# Mutating a nanobody against COX assembly mitochondrial protein

The target was COX assembly mitochondrial protein from fabids, possibly a single domain of it.

Target sequence: MTLNGAVTRDGCGRLHQALSDCHRRIPAGPGRESTCRHLNQALAQCLVSQACPEEFEAVRTLCASGGTALKRSQCQQAQVSLAVCLSSHQEQQ

Starting nanobody (VHH), numbered sequentially along the chain: QVQLQESGGGLVQAGGSLRLSCAASGSPLIPDLVGWYRQAPGKQRELVAAISSSGSTDYANSVKGRFTISRDNAANTVYLQMNSLKPEDTAVYYCNVEYSFRGVLLGQYWGQGTQVTVSS

Predicted structure:
């Protein structure tokens, strides 16, 4: 057990720091967004999977393949479930 | 995978009105921010109006009082009512949606644009 709370509450703290470092290294203007994009995507996925892990995994699994009508329906339902879950977590502040 | 369809553009005389629509498909998420932008030939794309998921709006000074942005979240559609149109409003109008989660951008998407031409 970490006595001083070294573990961050969001669990994505290393990625948050990496994105912040990328933004600090690359000045605002052309190129920052594309250069730091992979870190932004990684942080976004981390935050989404932390907040809504089952819904995120369902989307990854069900929306990865090309589709039968059933698979498209399952993908769409998974996306709705993720959206509902994310909306409930967006307001936590 | 998100697709945006703009519609409602066309040719109109100065003083006339148009209503632009932007329908989003391919995602069940409600965008955090939807904006209408315009680009006249030889100029940079500029923000015209934006509306947040909470309904807060913002407008370019050049269109305040003439343009109104609104959204219908059930239809996943955003509208731009353009009244008292002027020749300087002539441009291609683009819809842009942003999805964010806890301050981190998940994605940003653009439509293909709809032409608005205002004749004198």
């Amino acid at each position: 057990m970490t006595l001083n709370g070294a573990v961050t509450r969001d669990g994505c703290g290393r990625l948050h720091q990496a994105l912040s470092d990328c933004h600090r290294r690359i000045p605002a203007g052309p190129g920052r967004e594309s250069t730091c994009r992979h870190l932004n995507q990684a942080l976004a996925q981390c935050l989404v999977s932390q907040a809504c892990p089952e819904e995120f995994e369902a989307v990854r699994t069900l929306c990865a393949s090309g589709g039968t009508a059933l698979k498209r329906s399952q993908c769409q339902q998974a996306q709705v479930s993720l959206a509902v879950c994310l909306s409930s977590h967006q307001e936590q502040q | 995978q998100v697709q945006l369809q703009e519609s409602g553009g066309g040719l109109v005389q100065a003083g006339g009105s148009l209503r632009l629509s932007c329908a989003a498909s391919g995602s069940p998420l409600i965008p955090d921010l939807v904006g209408w932008y315009r680009q006249a030939p030889g100029k940079q794309r500029e923000l015209v109006a934006a509306i947040s998921s909470s309904g807060s709006t913002d407008y370019a000074n050049s269109v305040k009082g003439r343009f109104t942005i609104s959204r219908d979240n059930a239809a996943n559609t955003v509208y731009l009512q353009m009244n008292s149109l002027k020749p300087e409003d002539t441009a291609v109008y683009y819809c842009n949606v942003e999805y964010s989660f806890r301050g981190v951008l998940l994605g940003q998407y653009w439509g293909q644009g709809t032409q608005v031409t205002v004749s004198s």

All structures, and every verdict on whether a mutation helped or hurt binding, were computed rather than measured.

## Mutant 1: p.Asp32Gln

With p.Asp32Gln in CDR1, the binder was predicted to bind more tightly. The starting design could not be placed reliably on the target, whereas the mutant docked with Gln32 grazing target Gln90. So light a contact suggested that removing the negative charge may have mattered more than the touch itself. This mutant became the current lead.

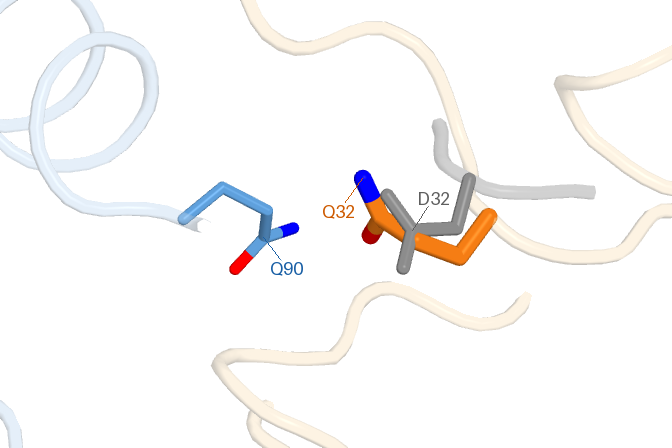
Binder p.Asp32Gln near target Gln90, with the old side chain gray, the new one orange and the target blue. Dashes in these pictures mark polar contacts in a single prediction; a bond that most other predictions lack is treated as absent in the text.

## Mutant 2: p.Ser100Arg and p.Gln108Ser

Together, p.Ser100Arg and p.Gln108Ser in CDR3 strengthened predicted binding. Binder residue 100 kept its backbone hydrogen bond to target Gln90, and residue 108 had no consistent contact before or after. The contacts did not explain the gain, and neither mutation could be credited alone. Both were carried forward.

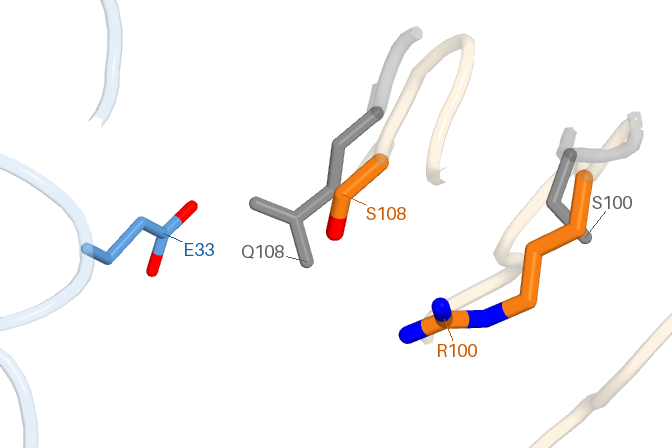
Binder p.Ser100Arg and p.Gln108Ser, with target Glu33.

## Mutant 3: p.Leu29Thr

For modelled binding, p.Leu29Thr in CDR1 was beneficial. Both leucine and threonine rested against target Ala83. The smaller, more polar threonine may have fitted that helix surface more comfortably, and it joined the current lead.

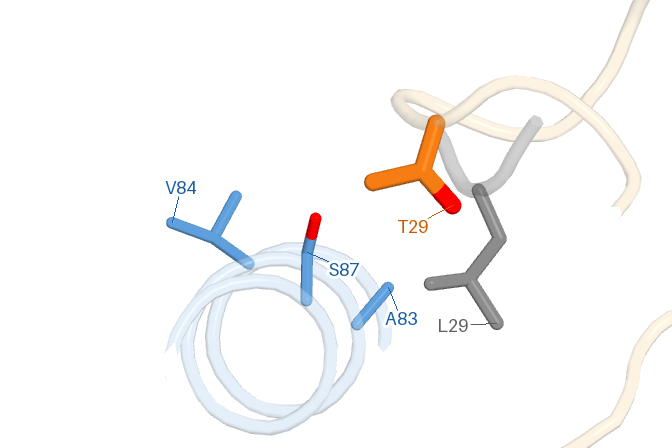
Binder p.Leu29Thr, with target Ala83, Val84 and Ser87.

## Mutant 4: p.Arg100Glu

Against the current lead, the computed outcome for p.Arg100Glu was a large loss. The backbone hydrogen bond to target Gln90 survived, which pointed to the side chain. Reversing its charge may have been unfavorable at a site that includes target Glu91. Arg100 stayed.

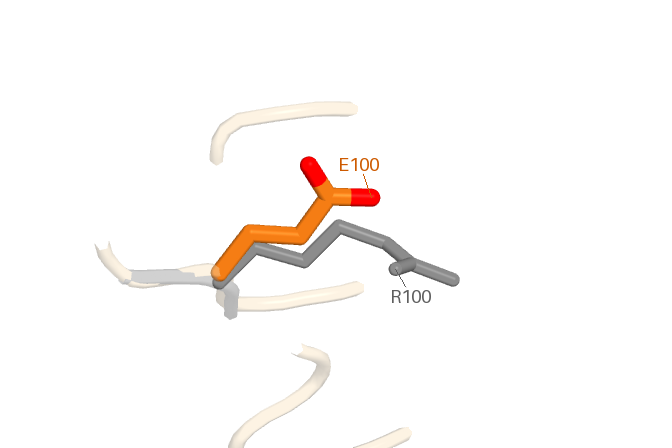
Binder p.Arg100Glu, with no target residue close enough to draw.

## Mutant 5: p.Val104Leu and p.Leu106Pro

With p.Val104Leu and p.Leu106Pro in CDR3, the binder was expected to bind far less tightly. Binder Val104 had nestled against target Leu43, Ala44 and Leu47, and binder Leu106 against Ala44, but the mutant had no dependable placement. Leucine may have crowded this hydrophobic patch, or proline may have distorted the loop. Both were dropped.

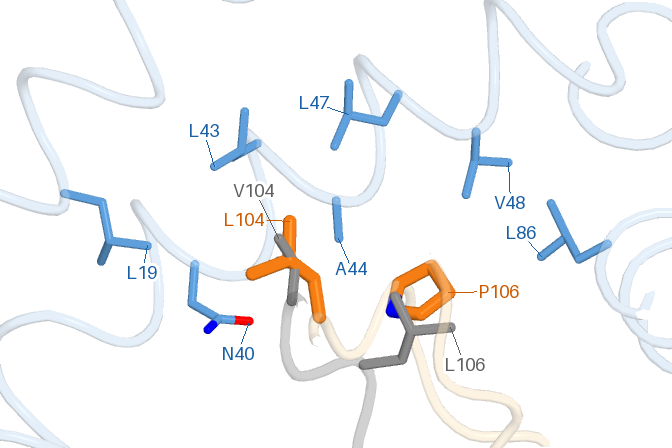
Binder p.Val104Leu and p.Leu106Pro, with target residues including Leu43, Ala44 and Leu47.

## Mutant 6: p.Thr29Glu and p.Arg102Gln

Combining p.Thr29Glu in CDR1 with p.Arg102Gln in CDR3 greatly weakened predicted binding. Binder Glu29 still met target Ala83. Binder Arg102 had hydrogen-bonded to the backbone of target His89, made a backbone hydrogen bond to Gln90 and lain against Gln92, whereas glutamine only brushed target Leu47 and Gln90.

A new contact between binder Phe101 and target Val48 did not compensate. Losing arginine seemed the likelier cause, though the pair could not separate the effects. Neither mutation was kept.

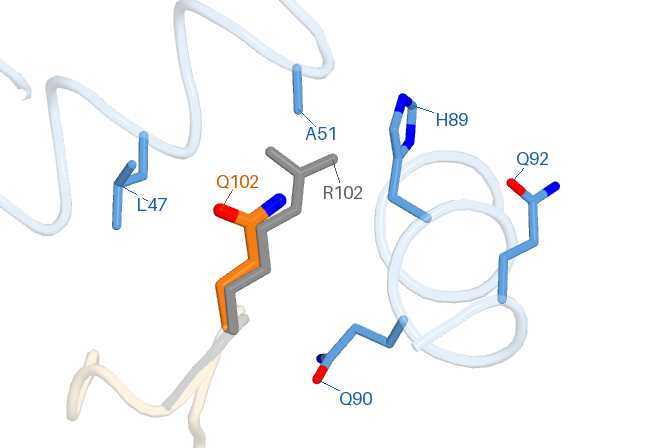
Binder p.Arg102Gln, with target Leu47, Ala51, His89, Gln90 and Gln92.

## Mutant 7: p.Leu105Asp

For modelled binding, p.Leu105Asp in CDR3 was very harmful. Binder Leu105 had made a backbone hydrogen bond to target Asn40, and with aspartate no convincing complex emerged. A charge between two hydrophobic contact residues was plausibly costly to withdraw from water. Leu105 remained.

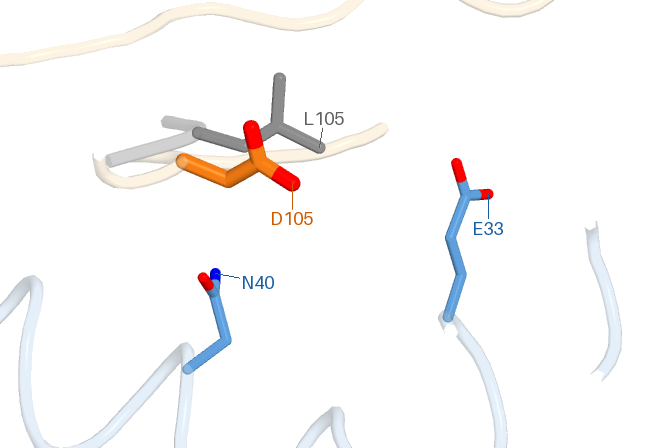
Binder p.Leu105Asp, with target Glu33 and Asn40.

## Mutant 8: p.Arg102Ser

Relative to the current lead, p.Arg102Ser gave a large predicted loss. Arginine's contacts with target His89, Gln90 and Gln92 gave way to an uncertain binding orientation. Serine was probably too short to span that stretch, where the target helix runs into a loop. It was discarded.

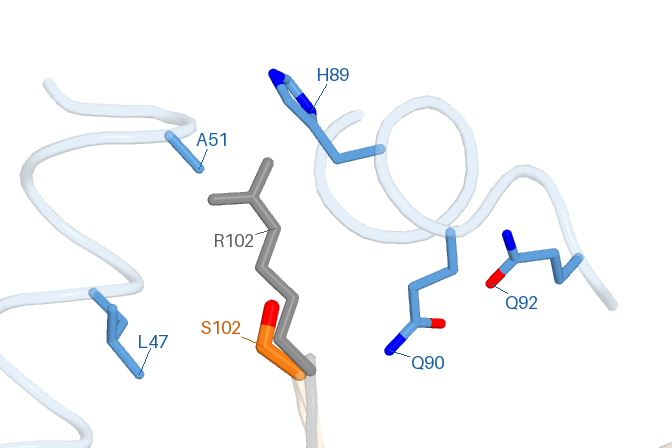
Binder p.Arg102Ser, with target residues including His89, Gln90 and Gln92.

## Mutant 9: p.Gln32Asn

With p.Gln32Asn, the binder was predicted to bind less tightly. Both amides only skimmed target Gln90, so the contacts offered no clear explanation. Asparagine is one methylene shorter, which hinted that reach mattered as well as neutrality. Gln32 was retained.

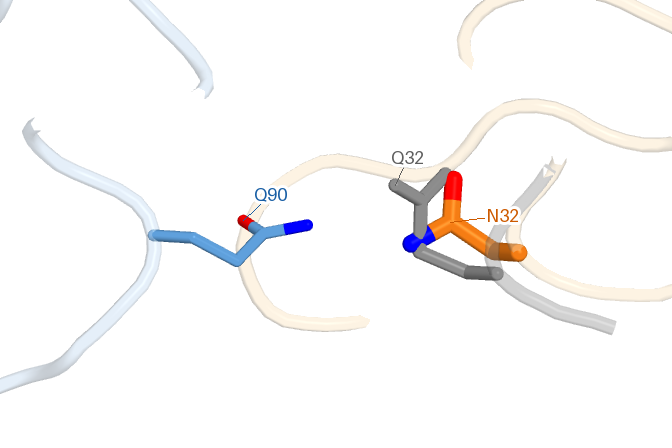
Binder p.Gln32Asn, with target Gln90.

## Mutant 10: p.Leu105Thr

The computed effect of p.Leu105Thr was to weaken binding. The backbone hydrogen bond to target Asn40 persisted, so that bond alone did not account for leucine's advantage. Neutral threonine cost less than aspartate had, consistent with a preference for a nonpolar side chain. The current lead kept leucine.

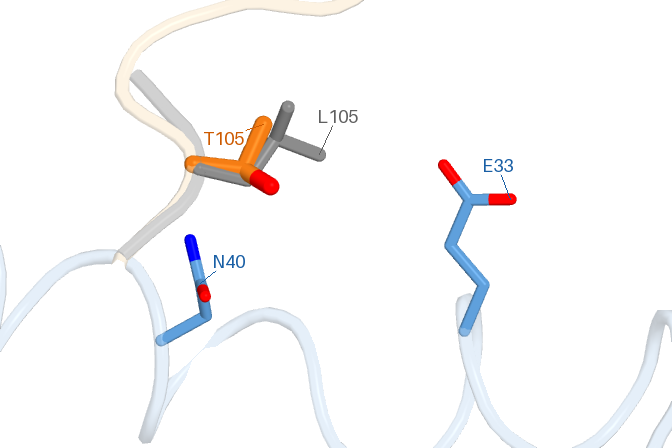
Binder p.Leu105Thr, with target Glu33 and Asn40.

## Mutant 11: p.Arg102Leu

For predicted binding, p.Arg102Leu was severely detrimental. Leucine traded arginine's hold on target His89, Gln90 and Gln92 for a faint touch on Gln90. Binder Arg100 also lost its backbone hydrogen bond to that glutamine. Hydrophobic bulk apparently could not replace a long hydrogen-bond donor, and Arg102 stayed.

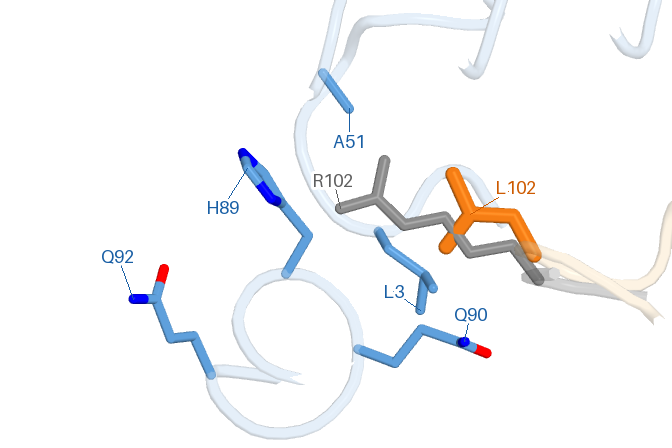
Binder p.Arg102Leu, with target residues including His89, Gln90 and Gln92.

## Mutant 12: p.Arg100Asn

Compared with the current lead, the modelled outcome for p.Arg100Asn was a loss. Again the backbone hydrogen bond to target Gln90 was preserved. Neutral asparagine fell between arginine and glutamate, fitting an electrostatic preference that the direct contacts did not reveal. It was not adopted.

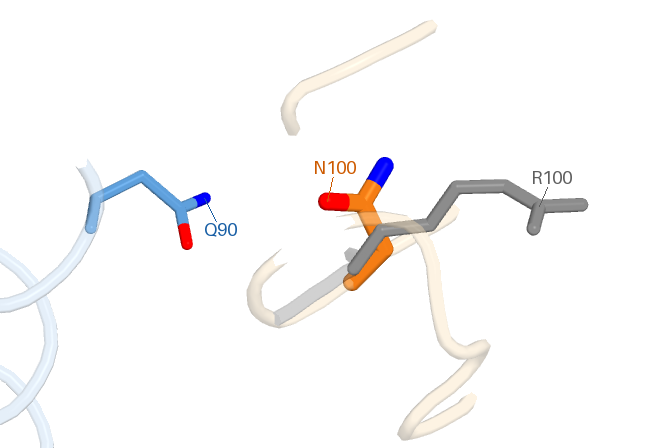
Binder p.Arg100Asn, with target Gln90.

## Mutant 13: p.Leu106Lys

With p.Leu106Lys, the binder was expected to bind much less tightly. Leucine had sat against target Ala44, while the lysine mutant could not be docked with confidence. A charged amine was presumably ill suited to this nonpolar helix face. The current lead was unchanged.

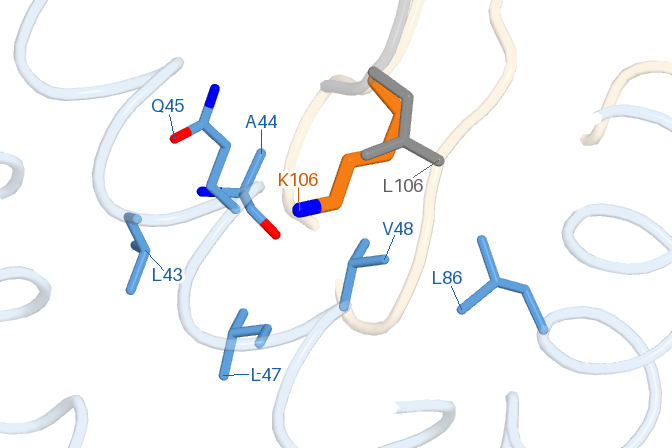
Binder p.Leu106Lys laid onto the earlier design's pose, with target residues including Ala44, Leu47 and Val48.

## Mutant 14: p.Gly26Trp

Introducing p.Gly26Trp in CDR1 strengthened predicted binding. Glycine had made no lasting contact, whereas tryptophan lay against target Gln76 and Gln79. Binder Pro28 left target Ala83 and gained Gln79, and binder Leu106 picked up target Val48.

Binder Arg100 and Arg102 both lost their backbone hydrogen bonds to target Gln90. The broad indole ring and the adjusted packing seemingly outweighed those losses. This mutant became the current lead.

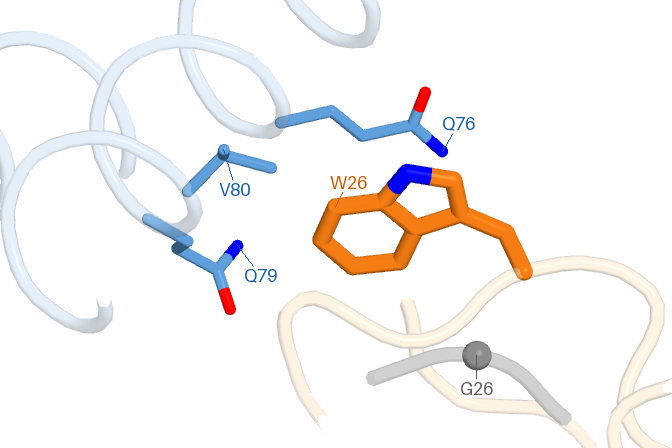
Binder p.Gly26Trp, with target Gln76, Gln79 and Val80.

## Mutant 15: p.Leu106Lys in the Trp26 background

For computed binding, p.Leu106Lys was very harmful in this background too. Binder Leu106 had been touching both Ala44 and Val48 of the target, and lysine again left no trustworthy arrangement. The added CDR1 packing evidently could not offset a charge at this patch. Leu106 was kept.

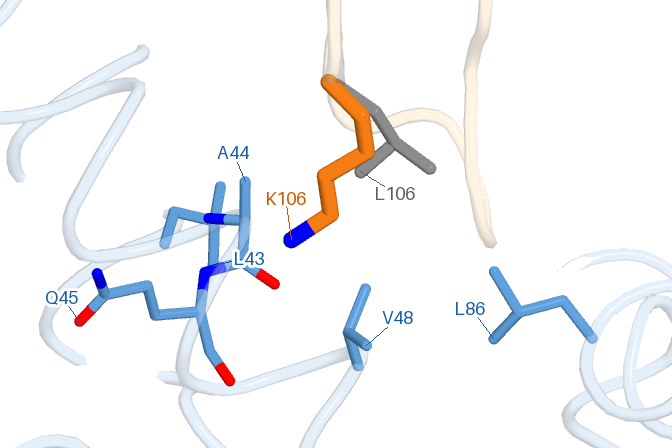
Binder p.Leu106Lys laid onto the earlier design's pose, with target residues including Ala44 and Val48.

## Mutant 16: p.Pro28Asn and p.Arg102His

Against the current lead, p.Pro28Asn in CDR1 with p.Arg102His in CDR3 was a large predicted loss. Binder Pro28 had contacted target Gln79 and Val80, while binder Arg102 had bonded to the target's His89 backbone and leaned on Gln92. The mutant's placement was unreliable. Either a looser CDR1 or histidine's shorter reach could have been responsible, and both mutations were rejected.

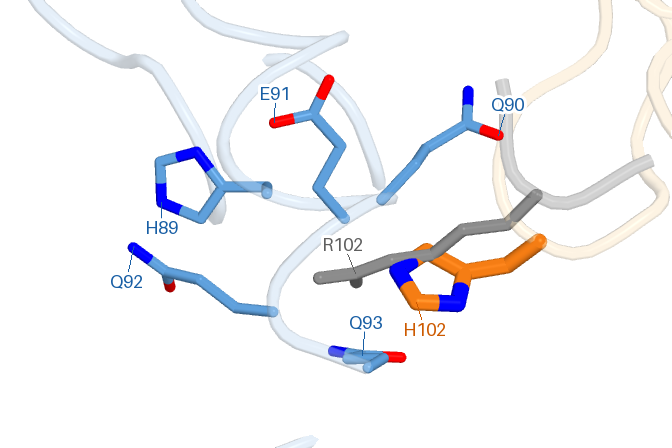
Binder p.Arg102His, with target His89 through Gln93.

## Mutant 17: p.Pro28Ile

With p.Pro28Ile, the binder was predicted to bind far less tightly. Proline had fitted against target Gln79 and Val80, but isoleucine yielded no well-defined complex. Since both are nonpolar, proline's compact shape or backbone constraint probably mattered. Pro28 stayed.

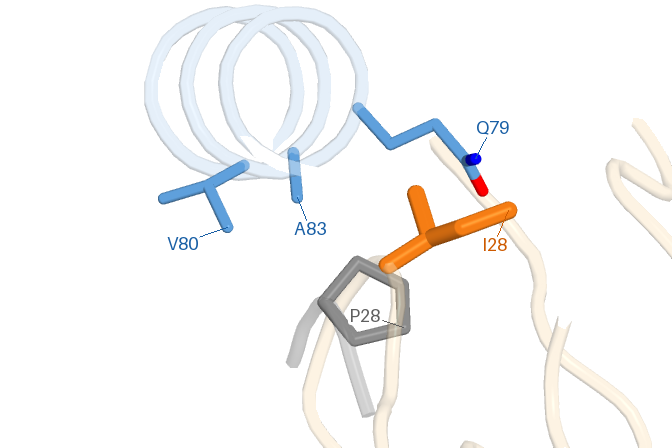
Binder p.Pro28Ile laid onto the earlier design's pose, with target Gln79, Val80 and Ala83.

## Final design

The best design was mutant 14, carrying p.Gly26Trp, p.Leu29Thr, p.Asp32Gln, p.Ser100Arg and p.Gln108Ser. Its predicted binding was far better than that of the starting design, with moderate confidence in the modelled interface.

Final sequence: QVQLQESGGGLVQAGGSLRLSCAASWSPTIPQLVGWYRQAPGKQRELVAAISSSGSTDYANSVKGRFTISRDNAANTVYLQMNSLKPEDTAVYYCNVEYRFRGVLLGSYWGQGTQVTVSS

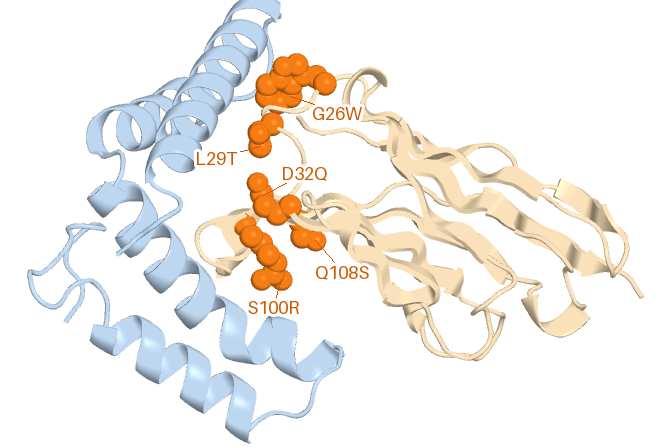
The final complex, with the target pale blue, the binder pale orange and side chains that differ from the start as orange spheres.

## What the predictions favored

In CDR3, the predictions favored hydrophobic side chains against the target helices: binder Val104 on target Leu43, Ala44 and Leu47, and binder Leu106 on target Ala44 and Val48. Binder Phe101, never varied, covered target Leu47, Ala51, Leu86 and His89. Polar anchors came from binder Leu105, through a backbone bond to target Asn40, and from the long binder Arg102, which reached the backbone of target His89.

In CDR1, they favored a large aromatic at 26, proline at 28 and threonine at 29, along the target helix from Gln76 to Ala83. Glutamine at binder position 32 and arginine at 100 were preferred despite little direct contact.

The predictions argued against acidic residues at binder positions 32, 100 and 105, lysine at 106, replacing Pro28 and shortening Arg102.